# Minibinder swaps against thioredoxin

The target is thioredoxin from *Geodia cydonium*.

Target sequence: MVNFLKTKADFDQALKDAGDKLVVIDFTASWCGPCQRIAPKYVEMAKEFPDVIFYKVDVDENDETAEAEKIQAMPTFKFYKSGKALSDYVQGANEAGLREKIKKNK

Starting binder: DEELLRAIAREAVAILKRRILNERKGRRFRIILRAHRRYGEDPFAPFLLDAAREAGDPDLLRFVEEAYRQFEREEQ

Here is the predicted structure of the unmutated complex.
Amino acid sequence: MVNFLKTKADFDQALKDAGDKLVVIDFTASWCGPCQRIAPKYVEMAKEFPDVIFYKVDVDENDETAEAEKIQAMPTFKFYKSGKALSDYVQGANEAGLREKIKKNK
Amino acid sequence: DEELLRAIAREAVAILKRRILNERKGRRFRIILRAHRRYGEDPFAPFLLDAAREAGDPDLLRFVEEAYRQFEREEQ
Repeated sequence: MVNFLKTKADFDQALKDAGDKLVVIDFTASWCGPCQRIAPKYVEMAKEFPDVIFYKVDVDENDETAEAEKIQAMPTFKFYKSGKALSDYVQGANEAGLREKIKKNK
Repeated sequence: DEELLRAIAREAVAILKRRILNERKGRRFRIILRAHRRYGEDPFAPFLLDAAREAGDPDLLRFVEEAYRQFEREEQ
């Protein structure tokens, strides 16, 4: 099961708690069809990569984080290490691309 | 698939109905419409418009119609 970060504070704390592990965050919305179609695959990836930390942010519920992270397309997957965003990201319901970037950055 | 899109459209309308309709919500709404179009769920708009009409709220229907018109202009 992949947990939602409900507030900006939760987002910031989660990045701090992760240390130097790769964190993947799925910026999603409940009424975004493509977002919902990849959601089961995201859960599978969380099991496939137990050394990687996975979260979700609902852009409607946690709009402060979505704004701060400059989300302009859905879904967007962003990667973080040591509290900092990496330059890699994935836009769209691109399962294969997401797996590739996780492997690359973990 | 048509049943999935209708369910998603009804959910979208329910969420919008619970919220204050404003330009920030309109911008967010259009980002999600773009996701549907670009990733193979066009046409979503007919299902969304049907759901908005079912809701029976004229302000909500106007919001959805205007947001969709603006989305179309932006995509052209």

All structures and binding outcomes here are computed predictions, with no measurements behind them.

## 1. R19→E/I31→H/Y39→R

Applied to the starting binder, the first template, R19→E/I31→H/Y39→R lowers predicted affinity. In the template, R19 forms a salt bridge with target E61, I31 rests on target Q72, A73 and M74, and Y39 meets target P34, R37 and G92. The mutant has no reliable pose, but repulsion from target E61 and R37 could contribute.

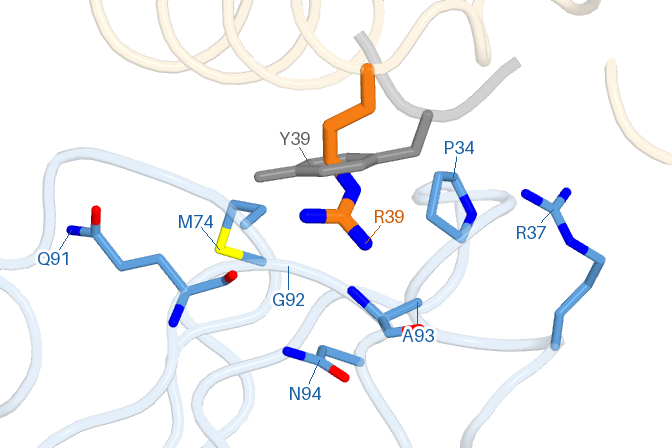
Y39→R overlaid on the template pose, with the old side chain gray, the new one orange and target residues, including P34, R37 and G92, blue. Here and below, any dashes link polar atoms that lie close in one sampled model; the description keeps to bonds found in a majority of the models.

## 2. R28→N/A35→W/H36→M

With R28→N/A35→W/H36→M, predicted affinity is far lower. The swaps remove R28's salt bridge to target E67 and H36's hydrogen bonds to the backbone of target W31 and G33. Tryptophan may also crowd target M74, where A35 sits, though the mutant's placement is uncertain.

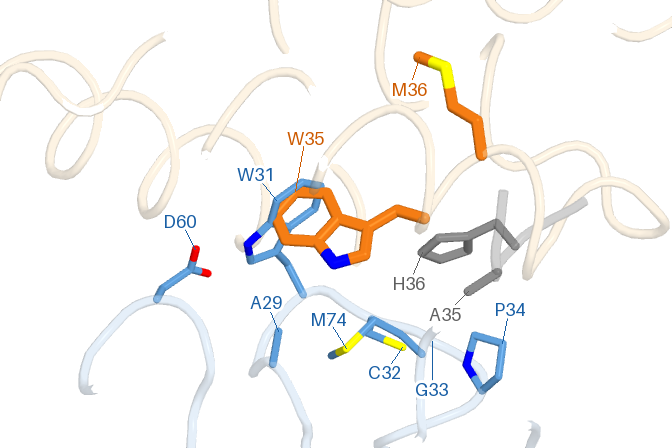
A35→W/H36→M overlaid on the template pose, near target W31, G33 and M74.

## 3. I8→A/R24→M/E41→Y

The I8→A/R24→M/E41→Y mutant has lower predicted affinity. It shortens a side chain lying against target W31 and removes the charges paired with target D63 and R37. Without a dependable model, any of these losses could be responsible.

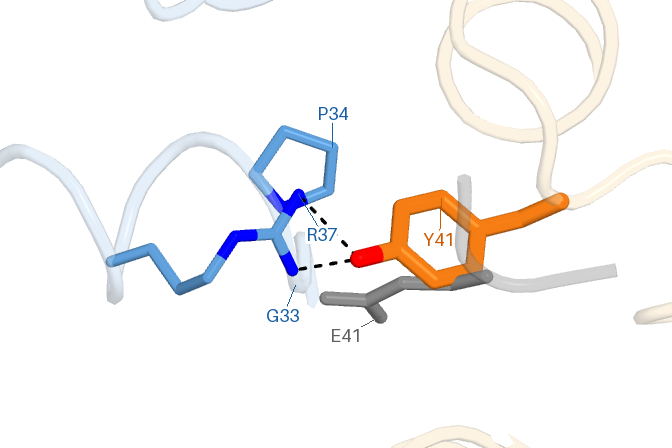
E41→Y beside target G33, P34 and R37.

## 4. A12→Q/R34→P/E41→V

A12→Q/R34→P/E41→V sends predicted affinity much lower. Glutamine may not fit where A12 meets target W31, and valine cannot keep E41's salt bridge to target R37. R34 only grazes target Q72, but proline could distort the binder's helix 2. No trustworthy pose tests these ideas.

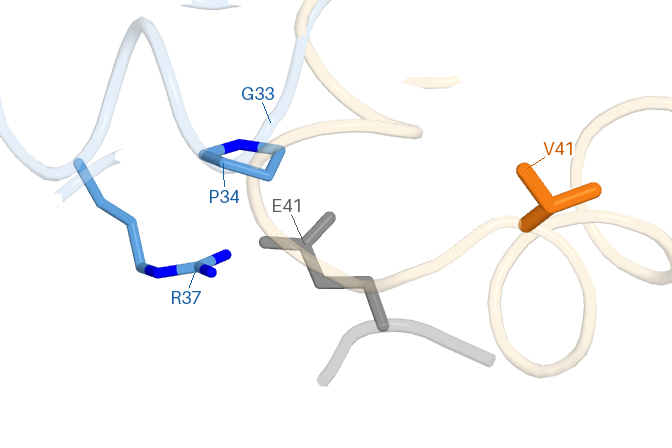
E41→V overlaid on the template pose, near target G33, P34 and R37.

## 5. E11→T

E11→T gives higher predicted affinity, and this mutant becomes the template. In helix 1, E11 hydrogen-bonds to target S30, whereas threonine only brushes it. Binder E41 also loses its packing against target P34. The contacts do not explain the gain.

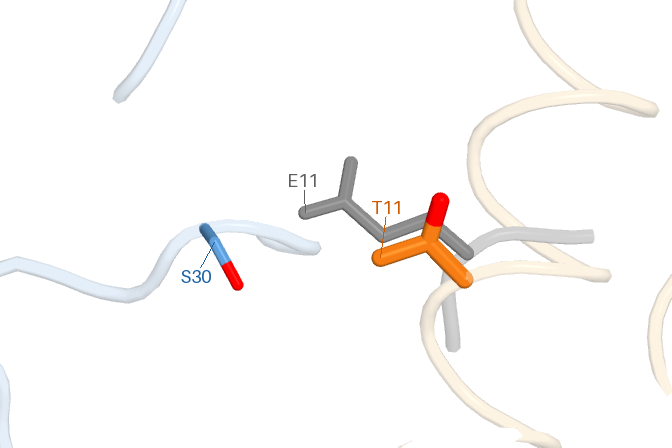
E11→T beside target S30.

## 6. I32→G

After I32→G, predicted affinity is far lower. From helix 2, I32 reaches target A29, W31, C32 and M74. Glycine offers no side chain to this largely nonpolar patch and tends to loosen helices. Either effect could matter in this template, although the mutant cannot be placed with confidence.

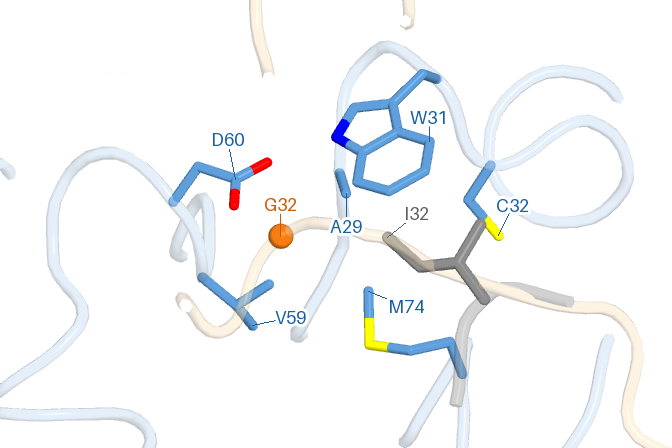
I32→G overlaid on the template pose, facing target A29, W31, C32 and M74.

## 7. I15→A/F29→L/I32→G

I15→A/F29→L/I32→G leaves predicted affinity much lower. All three swaps shrink side chains around target W31, which F29 and I32 press against and I15 skims. The new geometry is unresolved, and since I32→G is costly alone, this says little about the other two.

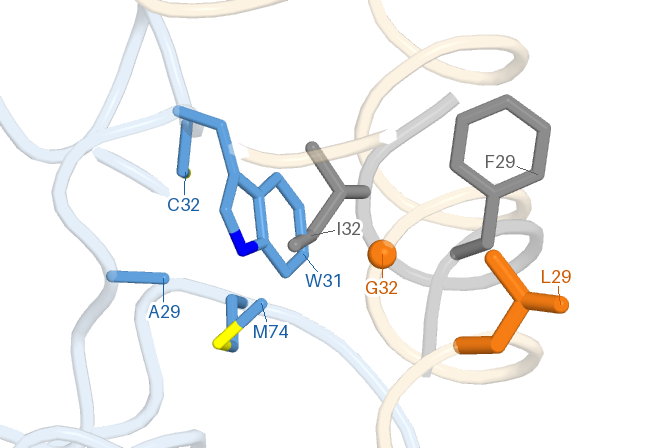
F29→L/I32→G near target A29, W31, C32 and M74.

## 8. L4→F/A12→S/R24→S

For L4→F/A12→S/R24→S, predicted affinity is far lower. L4 hardly reaches target R37, so likelier causes are the polar serine replacing A12 against target W31 and the loss of R24's salt bridge to target D63. The model is too uncertain to confirm either.

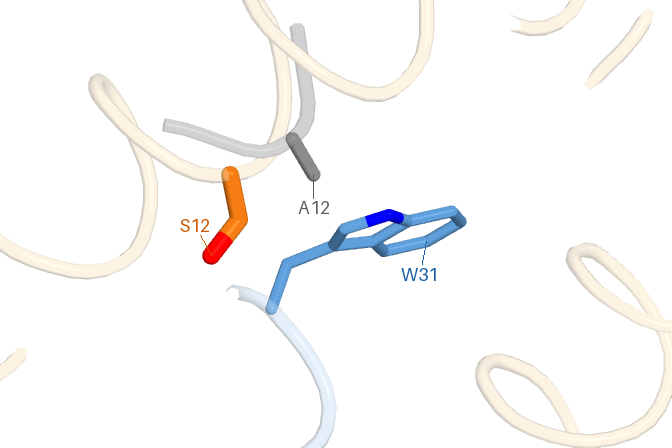
A12→S overlaid on the template pose, beside target W31.

## 9. K25→Q/R28→L/I32→R

K25→Q/R28→L/I32→R sharply lowers predicted affinity. In this template K25 lightly touches target D60 and D63, while R28 lies on target V59 and A66. Putting a charge into I32's nonpolar site may be costly, but no firm pose emerges and the swaps are not separated.

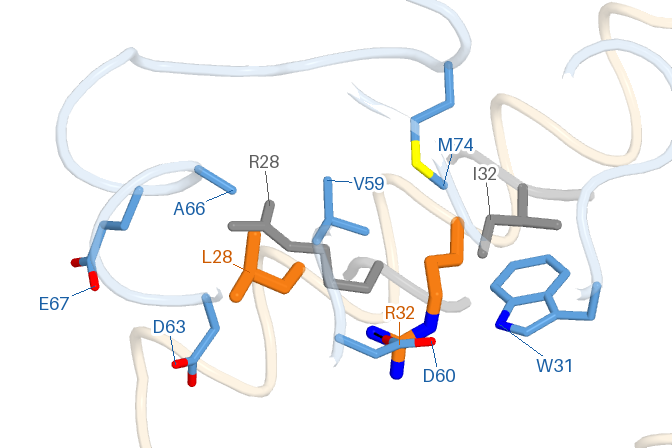
R28→L/I32→R among target W31, V59, A66 and M74.

## 10. T11→H/I15→L/K25→N

With T11→H/I15→L/K25→N, predicted affinity is much lower. The original side chains make only glancing contacts: T11 with target S30, I15 with target S30 and W31, and K25 with target D60 and D63. These do not account for so large a drop, and the mutant's binding mode is unclear.

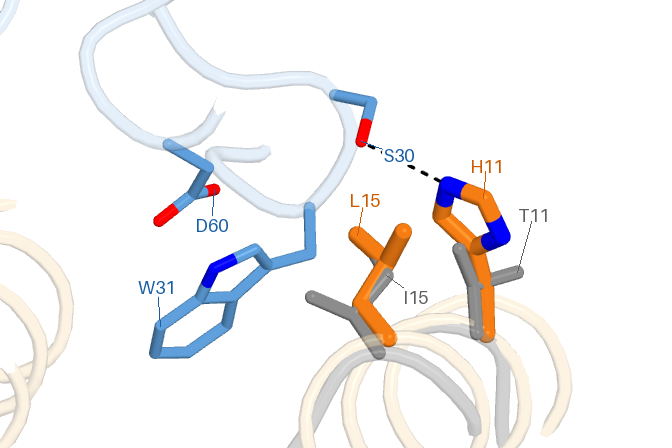
T11→H/I15→L near target S30, W31 and D60.

## 11. I8→Y/T11→E/I32→G

The I8→Y/T11→E/I32→G mutant has higher predicted affinity and becomes the template. Y8 keeps isoleucine's contact with target W31 and extends to target G33 and Q36. The restored E11 hydrogen-bonds to target S30 and leans on target W31, while G32 scarcely meets target W31 and M74.

Elsewhere, I15 gains packing against target D60, as do R24 and R28 against target E67, though E41 loses its salt bridge to target R37. Broader coverage by helix 1 may offset the glycine that is so costly in mutant 6, but no single swap can take the credit.

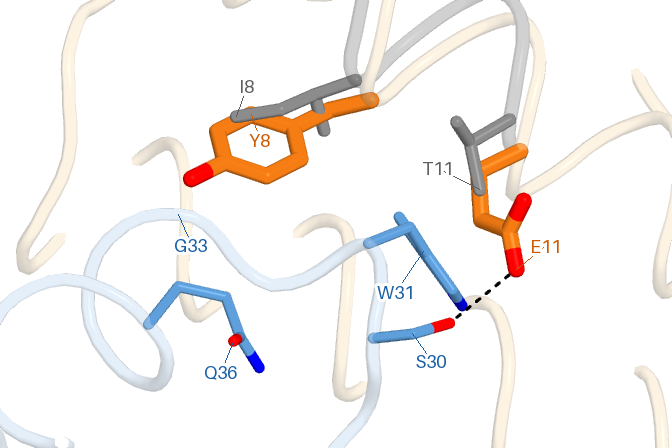
I8→Y/T11→E against target S30, W31, G33 and Q36.

## 12. R28→L/F29→L/Y39→E

R28→L/F29→L/Y39→E makes predicted affinity far higher, and all three swaps enter the template. L28 keeps contact with target V59 while giving up target A66 and the salt bridge to target E67. L29 stays on target W31.

E39 retains packing against target P34, loses target G92, and trades a backbone hydrogen bond with target R37 for a salt bridge. Binder E41 regains its own bridge to that arginine. Two acids around one positive charge plausibly help, though the swaps are tested only as a group here.

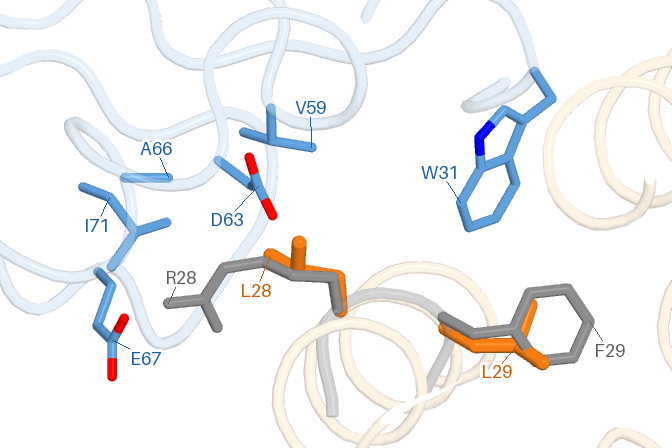
R28→L/F29→L near target W31, V59, A66 and E67.

## 13. E11→H/A12→E/L28→Y

After E11→H/A12→E/L28→Y, predicted affinity is lower. H11 preserves the hydrogen bond to target S30, and Y28 adds hydrogen bonding to target E67. E12 gains a hydrogen bond to target W31 but brings its negative charge close to target D60, a repulsion that may outweigh the additions.

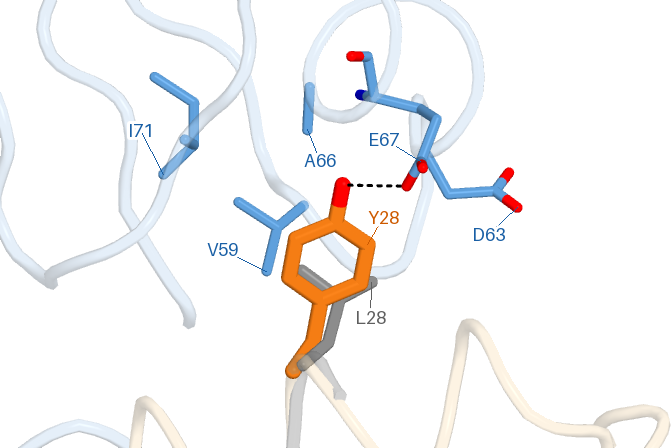
L28→Y among target V59, A66 and E67.

## 14. L28→Y

L28→Y alone leaves predicted affinity essentially unchanged, so the template keeps leucine. Tyrosine holds on to target V59, reaches target D63 and A66, and hydrogen-bonds to the backbone of target A66 and E67, all without net benefit. This suggests that mutant 13 suffers from its swaps at 11 or 12.

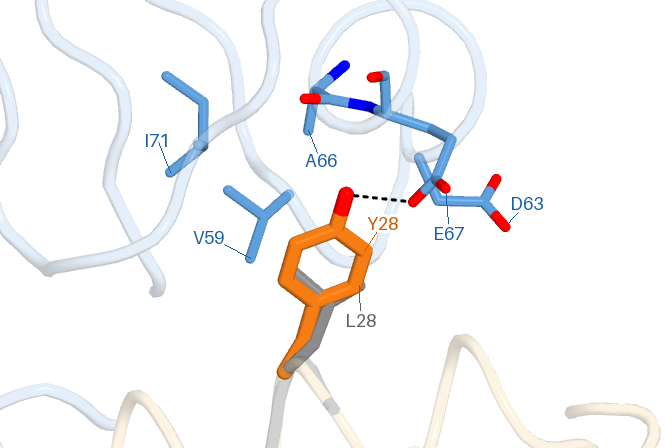
L28→Y beside target V59, D63, A66 and E67.

## 15. R24→V/I31→L/L33→Y

R24→V/I31→L/L33→Y yields far lower predicted affinity. Valine cannot reproduce R24's salt bridges to target D63 and E67. Leucine reshapes the side chain resting on target Q72, A73 and M74, and tyrosine adds bulk where L33 just reaches target W31. With the pose in doubt, the cause stays open.

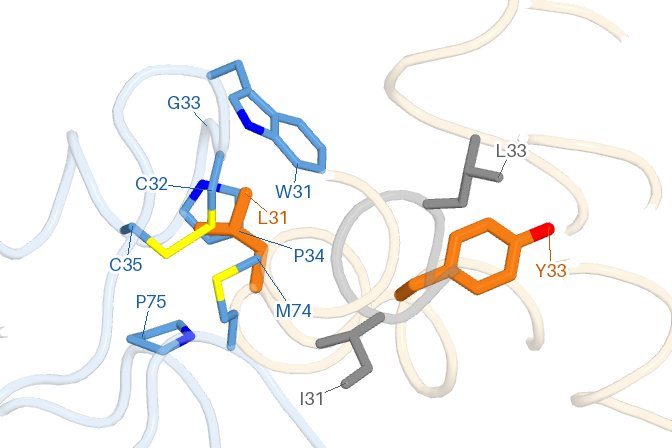
I31→L/L33→Y overlaid on the template pose, near target W31, P34 and M74.

## 16. R19→V/G32→L/A35→Q

For R19→V/G32→L/A35→Q, predicted affinity is much lower. The binder's loop loses its salt bridge to target E61, and two small residues facing target M74 grow. Crowding is possible, but there is no convincing pose, and earlier templates accommodate isoleucine at 32.

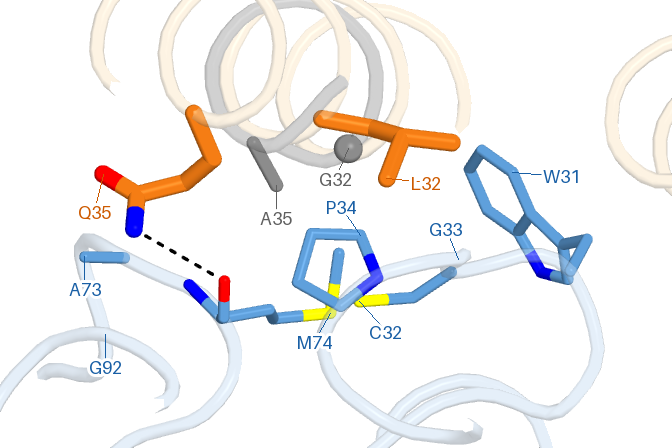
G32→L/A35→Q facing target W31, P34 and M74.

## 17. I15→Y/K25→R/I31→Q

I15→Y/K25→R/I31→Q greatly lowers predicted affinity. Y15 extends its packing from target D60 to E61, and R25 keeps the salt bridge to target D63 while adding one to target D60. Q31 hydrogen-bonds to the backbone of target I71 but loses target M74. That nonpolar contact may matter more than the additions, though it is not tested alone.

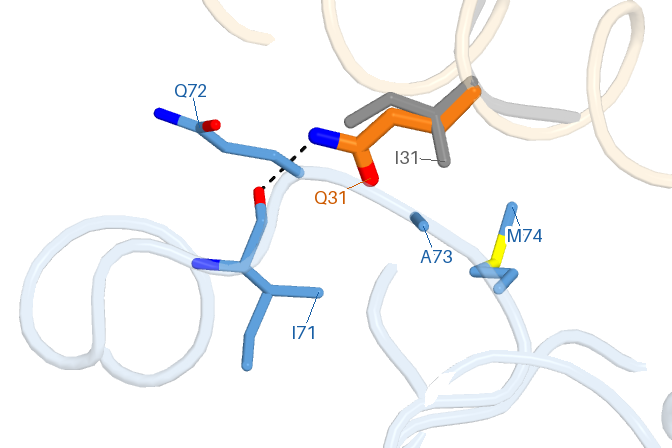
I31→Q beside target I71, Q72, A73 and M74.

## What this target wants

Mutant 12 is the best overall, with far higher predicted affinity than the start and a confidently modelled interface. It carries I8→Y/R28→L/F29→L/I32→G/Y39→E.

Final binder: DEELLRAYAREAVAILKRRILNERKGRLLRIGLRAHRREGEDPFAPFLLDAAREAGDPDLLRFVEEAYRQFEREEQ

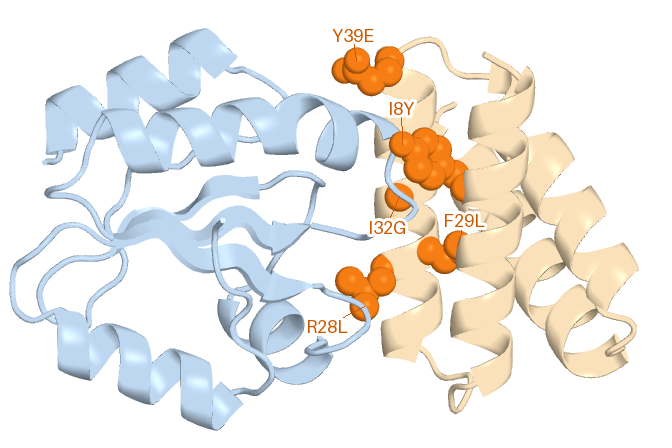
The final complex, with the target pale blue, the binder pale orange and side chains that differ from the start as orange spheres.

The predictions favor surrounding target W31 with mostly nonpolar side chains, here binder Y8, A12, L29 and F44. Hydrogen bonds border this patch, from E11 to target S30 and from H36 to the backbone of target W31 and G33. Target M74 is best matched by isoleucine at binder position 31 and a small alanine at 35, while target V59 accepts leucine or tyrosine at 28.

They also favor complementary charges at the edges: acidic E39 and E41 for target R37, and basic R19, R24 and K25 for target E61, D63 and E67.

The predictions argue against like charges near target D60, E61 or R37, proline in helix 2, and bulk at binder positions 12 and 35, although these cautions rest on combined swaps. Glycine at 32 depends on context, faring well only in designs that also carry Y8 and E11. Extra contacts alone do not ensure higher predicted affinity.